Student: The target is a WXG100 family type VII secretion target from Streptomyces. Where does the 81-residue minibinder sit on it?

Target sequence: MGGHDDEKLVDSPLYADLARLRQSVAGQQDHIAATLDRAASDMGGGGVWEGPVAKTFASEVEGRKGEVHRLAQEIVDAVDAVLSRTPEQVPLSQAQLYRRAV

Starting binder: QKKKKLDASVAKLLMKLIIELIKLLVKAMKVEGADGDDDDDLKKFVKDIIKRIMRKAKPYFDDDDQDFLEDFVKRLMKKAQ

This is the structural model for those sequences.
């Protein structure tokens, strides 16, 4: 790995943070979907399977899960757009500047 | 009471994701952008992404949460300049 000592490359912490956020979006979608499913199960006054009201509510829950999926996809697309401009490795000085930024 | 809890739980998780994303994008602007250079292509690119996320997210939030998110983004963007 020839090069200048002041040009040493390290893994980009920005790239790592964006990749981590991208992966956590899928986990948040799963968590939200489970929360919605649990609420649907509870809606019938403490009982489940209560006729046409339960069927209508289940359809509303599926719609909300779709809305969450679409917004999460916009978040992923935004992260991917920035990642496409972000090198996977950067000079050490740039990595240190990023870690100190607030 | 048999109130729907779906919107509050969904809003809380979505707000957390959006805030985390915006914080990372603004942090990226500080590292990649030149000091005070408004013509920086990365800064403009990130600002456009933030605007797009805000536009797509607002229908999921009530007025108070929308105001909170807008104020948060304005303050964070001001610090990044």
């Amino acid at each position: 790995m020839g090069g200048h000592d002041d040009e040493k490359l390290v893994d980009s912490p920005l790239y790592a943070d964006l990749a981590r956020l991208r992966q956590s979006v899928a986990g948040q979608q799963d968590h939200i979907a489970a929360t919605l499913d649990r609420a649907a199960s509870d809606m019938g006054g403490g009982g489940v399977w209560e006729g046409p009201v339960a069927k209508t509510f289940a359809s509303e829950v599926e719609g909300r899960k779709g809305e969450v999926h679409r917004l999460a996809q916009e978040i992923v697309d935004a992260v991917d757009a920035v990642l496409s401009r972000t090198p996977e490795q950067v000079p050490l000085s740039q990595a240190q500047l990023y870690r100190r930024a607030v | 009471q048999k109130k729907k809890k779906l919107d509050a739980s969904v809003a809380k998780l979505l707000m957390k994701l959006i805030i985390e994303l915006i914080k990372l994008l603004v942090k990226a602007m500080k590292v990649e952008g030149a000091d005070g250079d408004d013509d920086d292509d990365l800064k403009k690119f990130v600002k456009d992404i933030i605007k797009r996320i805000m536009r797509k997210a607002k229908p999921y939030f009530d007025d108070d949460d929308q105001d909170f998110l807008e104020d948060f983004v304005k303050r964070l963007m001001k610090k990044a300049q």

Tutor: Its first two helices cover a long, mostly helical site, largely hydrophobic with some charged residues. All structures and binding outcomes here come from computation, not measurement. Each trial makes replacements in the best binder so far, the incumbent, and is compared with it.

Student: What does I53R in helix 2 do?

Tutor: Predicted binding is reduced. Isoleucine lies against target E74, I75 and A78, while the arginine variant cannot be placed reliably. A charge probably suits this partly hydrophobic patch poorly.

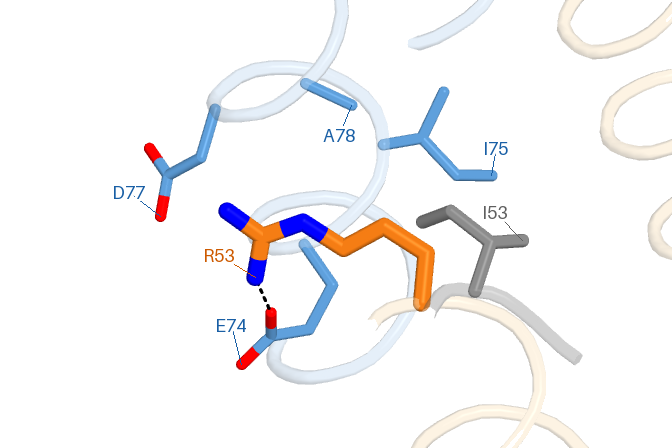
I53R near target E74, I75 and A78, with the old side chain gray, the new orange and target residues blue. These views use one predicted model apiece and draw its polar contacts as dashes; the description keeps to bonds found in a majority of the models.

Student: And L24Q in helix 1?

Tutor: It is predicted to bind more weakly. Leucine meets target D17, L18 and L21; with glutamine, the complex is uncertain. An amide is presumably a poor partner for those leucines.

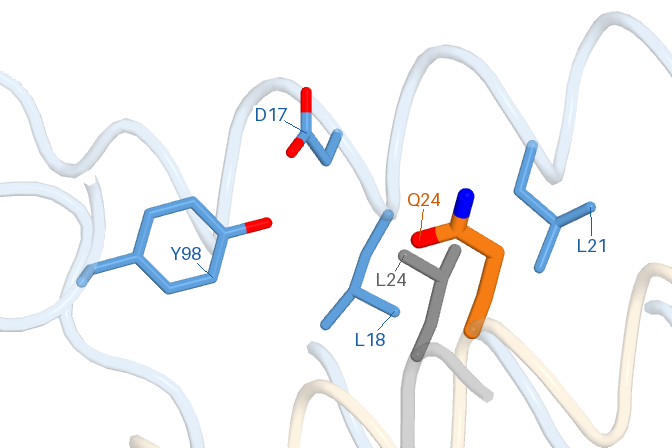
L24Q beside target D17, L18, L21 and Y98.

Student: What about E20M, one turn earlier?

Tutor: Predicted binding is reduced. Glutamate only grazes target L21, and methionine yields no dependable arrangement. The contacts don't explain this loss.

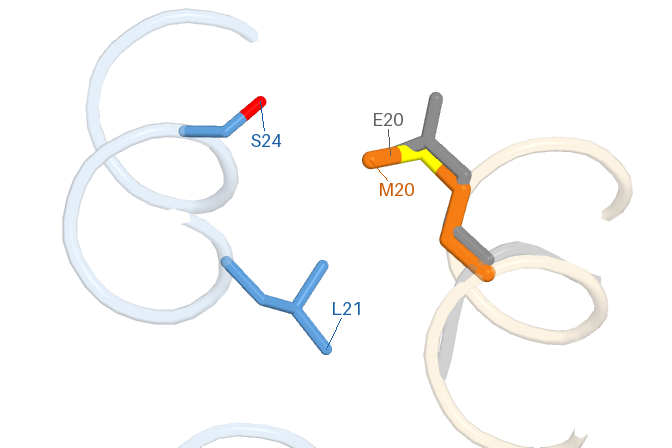
E20M near target L21 and S24.

Student: How does L24E fare with F45L in helix 2?

Tutor: The pair reduces predicted binding and leaves the docking unresolved. Glutamate brings charge to target L18 and L21, while leucine replaces a ring covering target A81, V82 and R85. Either could be responsible.

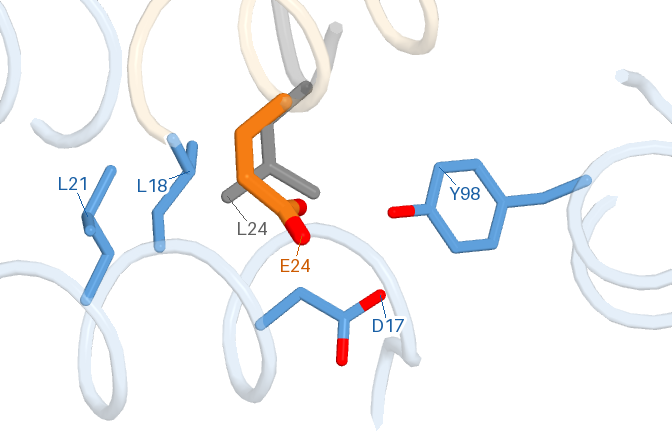
L24E, overlaid on the earlier pose, near target D17, L18 and L21.

Student: What happens with L24R?

Tutor: Weaker binding is predicted, with no reliable placement. Arginine could in principle pair with target D17, but hydrophobic contact with the neighboring leucines seems to matter more.

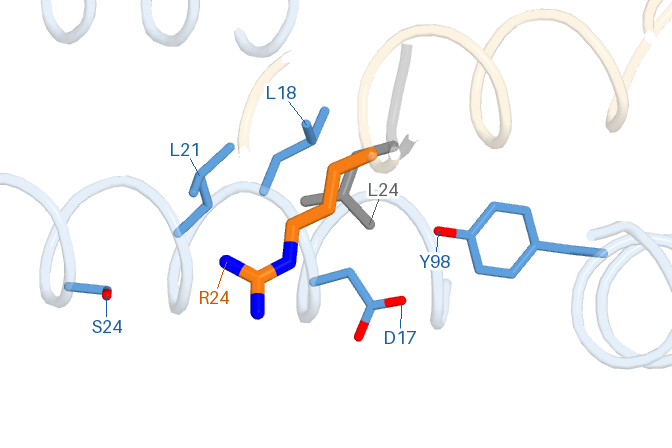
L24R among target D17, L18, L21 and S24.

Student: And R52Y in helix 2?

Tutor: Predicted binding is reduced. Arginine forms a salt bridge with target E74, which neutral tyrosine cannot do. That may be the cause, though the variant's geometry is uncertain.

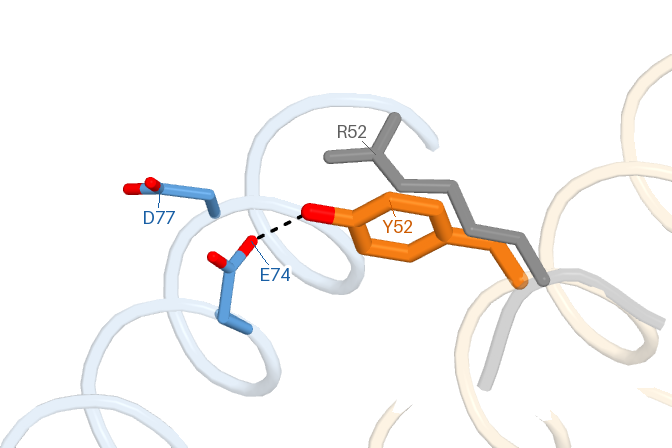
R52Y beside target E74 and D77.

Student: What does K30I do, late in helix 1?

Tutor: Predicted binding is greatly improved, making this the incumbent. Lysine's hydrogen bond to the backbone of target V102 gives way to isoleucine resting against target A101, and binder K79 now reaches V102. This target loop appears to favor nonpolar contact.

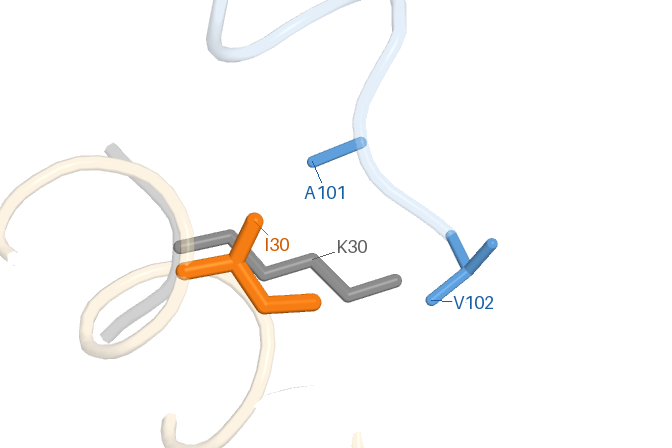
K30I beside target A101 and V102.

Student: How about L6G in helix 1 with K56H in helix 2?

Tutor: That variant is predicted to bind far more weakly. Leucine contacts target L36, A39 and F57, whereas glycine merely brushes target R64. Histidine retains lysine's contact with target E74, but binder R52 loses its bridge there, and binder L42 leaves target R85. Lost hydrophobic bulk is a plausible cause, though neither replacement is isolated.

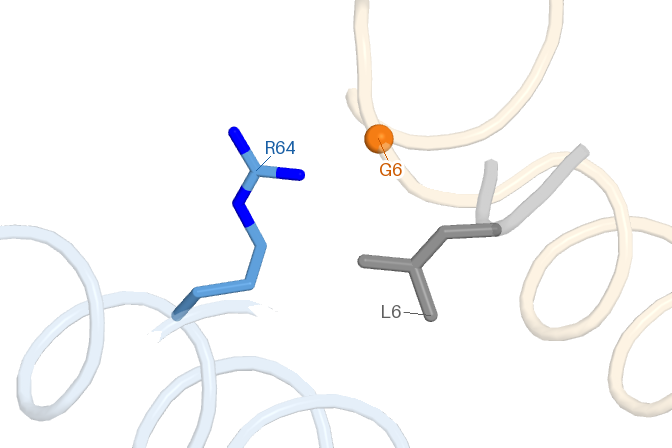
L6G near target R64, with the old binder overlaid on the new pose.

Student: And A28I in helix 1?

Tutor: Predicted binding is sharply reduced. Alanine sits against target L14, and no convincing complex emerges with isoleucine. There is probably too little room for a branched side chain.

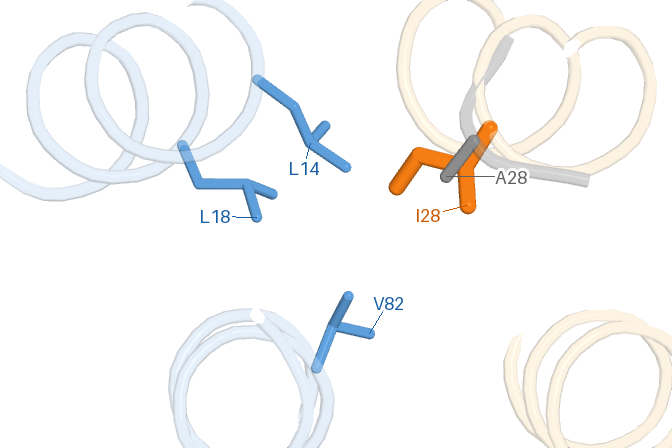
A28I near target L14, L18 and V82.

Student: What about L17V, midway along that helix?

Tutor: Much weaker binding is predicted. Leucine spans target V25 and Q28; valine reaches only Q28. Binder L14 and L42 also lose target V68 and R85, respectively, although binder I53 gains target I75. Leucine's extra length seems important.

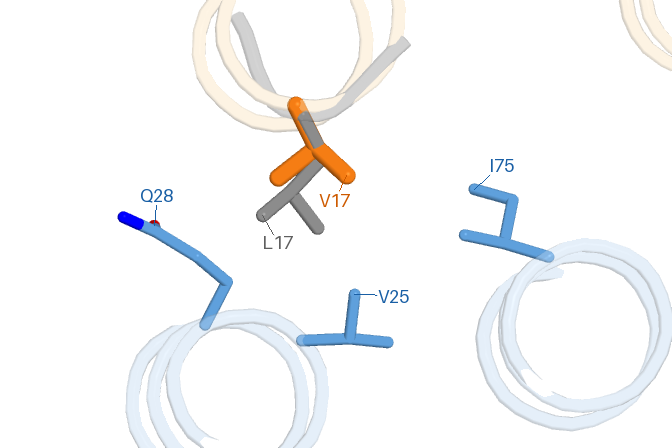
L17V near target V25, Q28 and I75.

Student: How does A57P in helix 2 fare?

Tutor: Predicted binding is reduced. Alanine's marginal contact with target L71 disappears. The salt bridge to target E74 passes from binder R52 to K56, binder I53 loses E74, and binder P59 replaces Y60 against target E67. Proline may distort the helix.

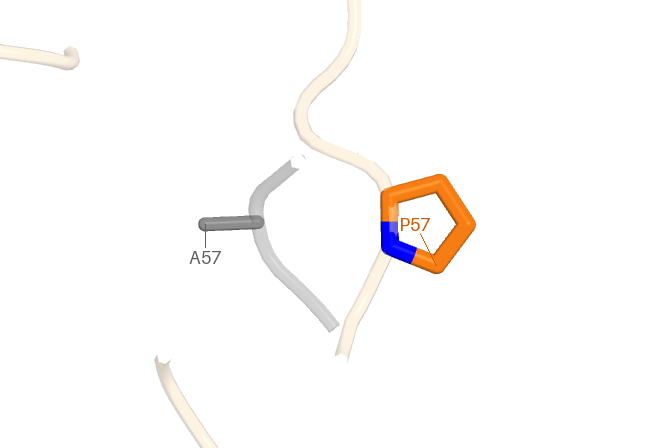
A57P, with the old binder overlaid on the new pose.

Student: What does L24R do with I30 present?

Tutor: It greatly reduces predicted binding. Leucine's fit against target D17, L18 and L21 again gives way to an uncertain complex, suggesting that I30 cannot compensate.

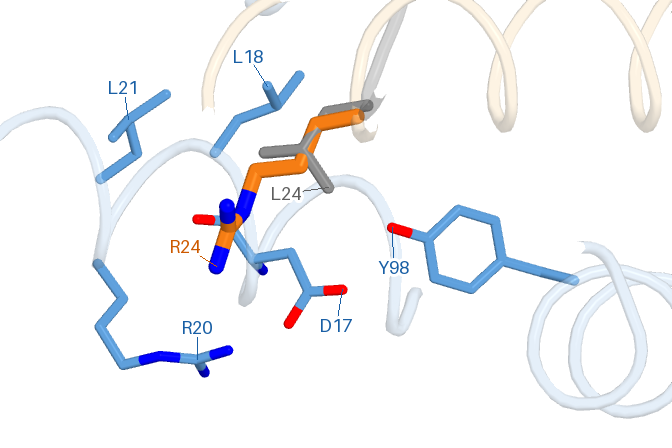
L24R near target D17, L18, R20 and L21.

Student: And V10M in helix 1 together with A57N?

Tutor: The pair is predicted to bind much more weakly, without a trustworthy structure. Valine nestles against target I32 and L36, and alanine skims target L71. Crowding by methionine or asparagine's lower helix propensity could contribute.

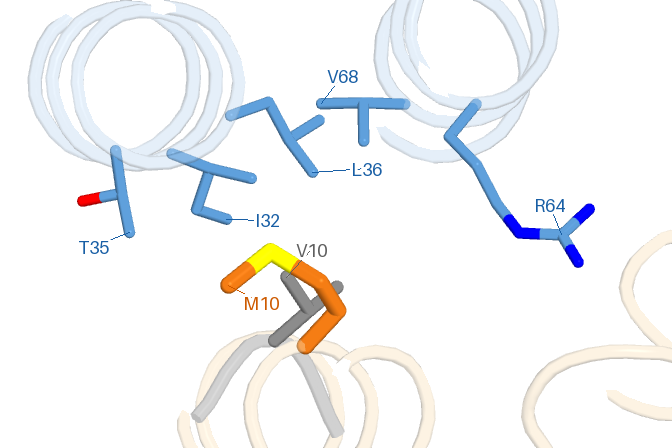
V10M among target I32, T35, L36 and V68.

Student: What about K2M and L14F in helix 1, plus L76M in helix 3?

Tutor: Predicted binding is improved, and all three enter the incumbent. Phenylalanine keeps leucine's contacts with target V68 and L71 and adds A72 and I75. Binder M76 newly meets target V102, while position 2 has no lasting contact either way. Binder I53 takes over from binder L21 at target I75, and binder E20 settles against target L21. Fuller hydrophobic packing may explain the gain, but no single replacement can be credited.

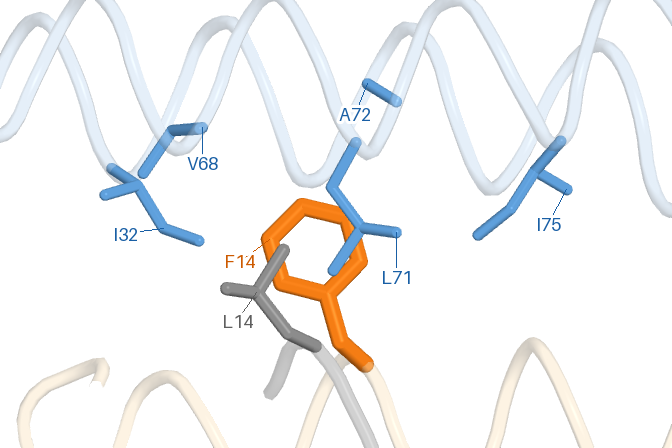
L14F among target V68, L71, A72 and I75.

Student: How do F14V and L24F fare together?

Tutor: Predicted binding is greatly reduced. Valine retains only target L71, and binder F24 keeps target D17 and L21 but loses L18. The binder shifts, bringing its M2 onto target M43, W49 and F57 while shedding contacts with target Q28, I32 and I75. A cavity at 14, crowding at 24, or both may be responsible.

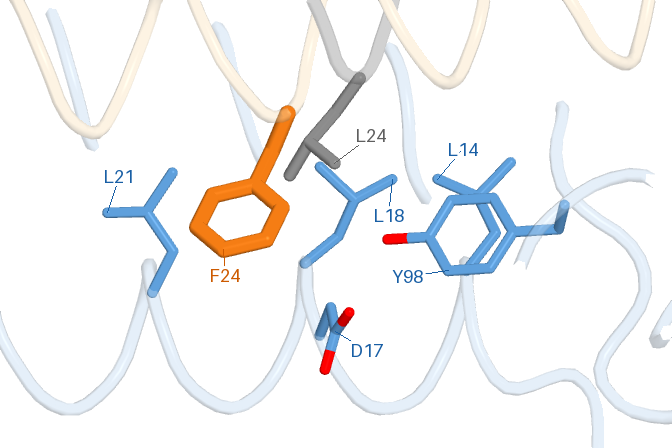
L24F near target D17, L18, L21 and Y98.

Student: And K3M, early in helix 1?

Tutor: Predicted binding is essentially unchanged, so the incumbent stays. Lysine has no consistent partner, whereas methionine meets target F57, E60, V61 and R64, and further contacts appear elsewhere. The contacts don't explain why no benefit follows.

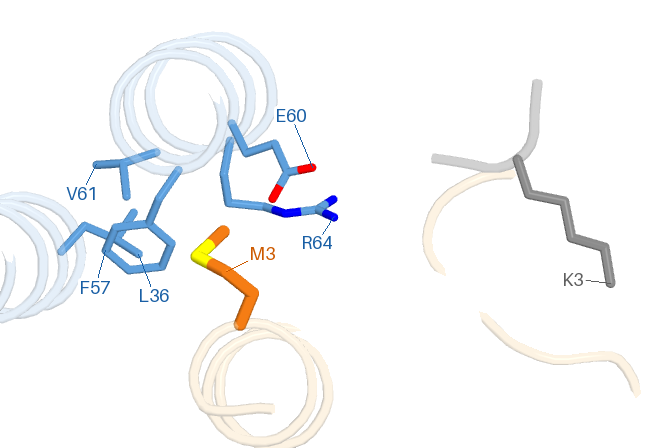
K3M near target F57, E60, V61 and R64, with the old binder overlaid on the new pose.

Student: What does Y60L in helix 2 do?

Tutor: It is predicted to bind more weakly. Tyrosine covers target E67 and L71, leucine only L71, and binder I18 loses target I75. The ring probably supplies useful reach.

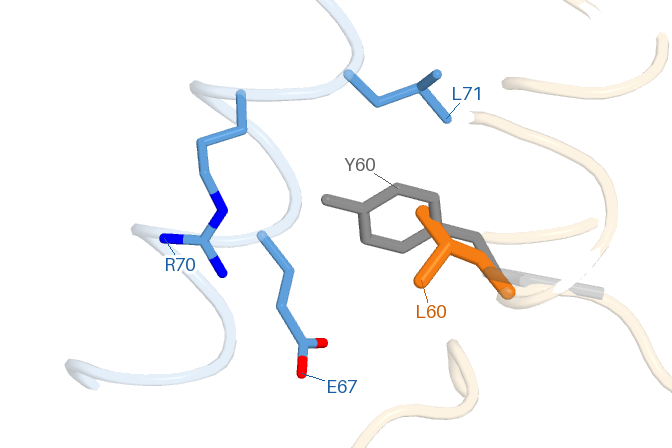
Y60L beside target E67, R70 and L71.

Student: How about S9F in helix 1 with L42Y in helix 2?

Tutor: This pair is predicted to bind more tightly and joins the incumbent. Serine has no regular partner, but phenylalanine lies across target H31, I32 and T35. Tyrosine keeps leucine's contact with target R85. Binder L6 gains target L36 and F57, binder V10 trades target I32 for V68, and binder I18 loses target I75. Either ring might help by covering more surface.

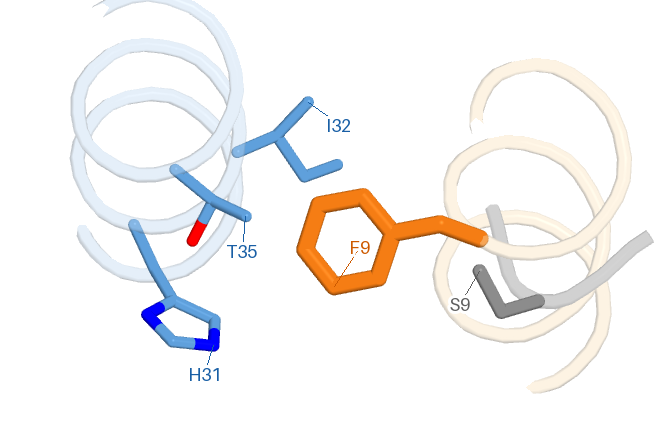
S9F beside target H31, I32 and T35.

Student: And L13I in helix 1?

Tutor: Predicted binding is improved, and the replacement is kept. Isoleucine preserves leucine's contact with target I32 and adds Q28, while binder L6 gains target A39. The two side chains are equal in size, so shape likely makes the difference.

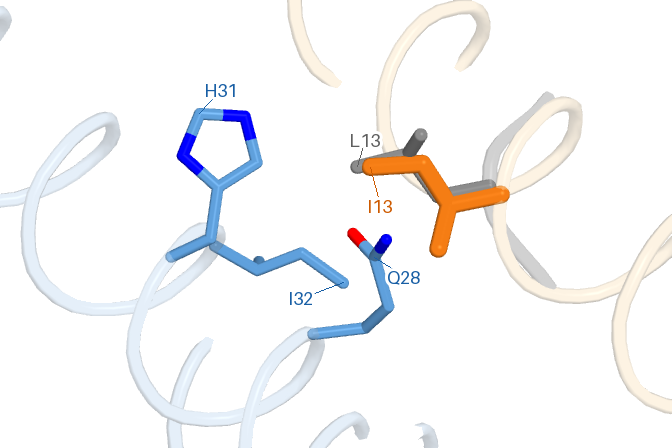
L13I beside target Q28, H31 and I32.

Student: Which design is best overall?

Tutor: The incumbent carrying K2M, S9F, L13I, L14F, K30I, L42Y and L76M. It is predicted to bind far more tightly than the start, with a confidently modelled interface.

Final binder: QMKKKLDAFVAKIFMKLIIELIKLLVKAMIVEGADGDDDDDYKKFVKDIIKRIMRKAKPYFDDDDQDFLEDFVKRMMKKAQ

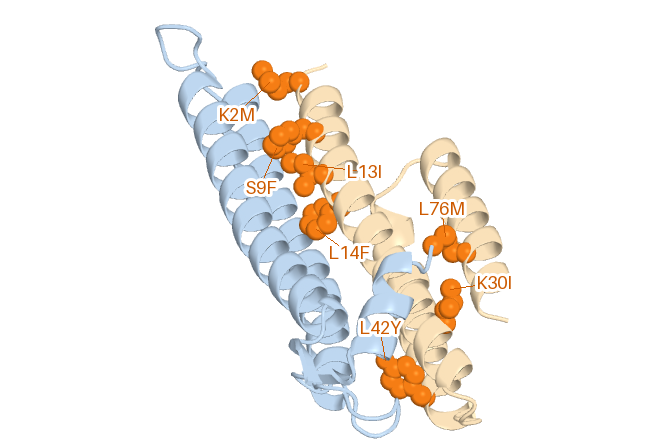
The final complex, with the target pale blue, the binder pale orange and the replaced side chains as orange spheres.

Student: What does this target want from a binder?

Tutor: The predictions favor a closely fitted hydrophobic face on binder helix 1: leucine at 6, 17 and 24, isoleucine at 13, small alanine at 28, and isoleucine at 30 against the target loop. Aromatics at 9, 14 and 42 and methionine at 76 are favored too, although their evidence, like that for position 6, comes from combined replacements. On binder helix 2, the preferred features are R52 paired with target E74, hydrophobic I53 against target I75 and A78, a ring at 60, and possibly one at 45.

They disfavor polar or charged residues at binder position 24, arginine at 53, methionine at 20, extra bulk at 28, shorter side chains at 17 or 60, and proline at 57. Extra contacts alone do not ensure tighter predicted binding.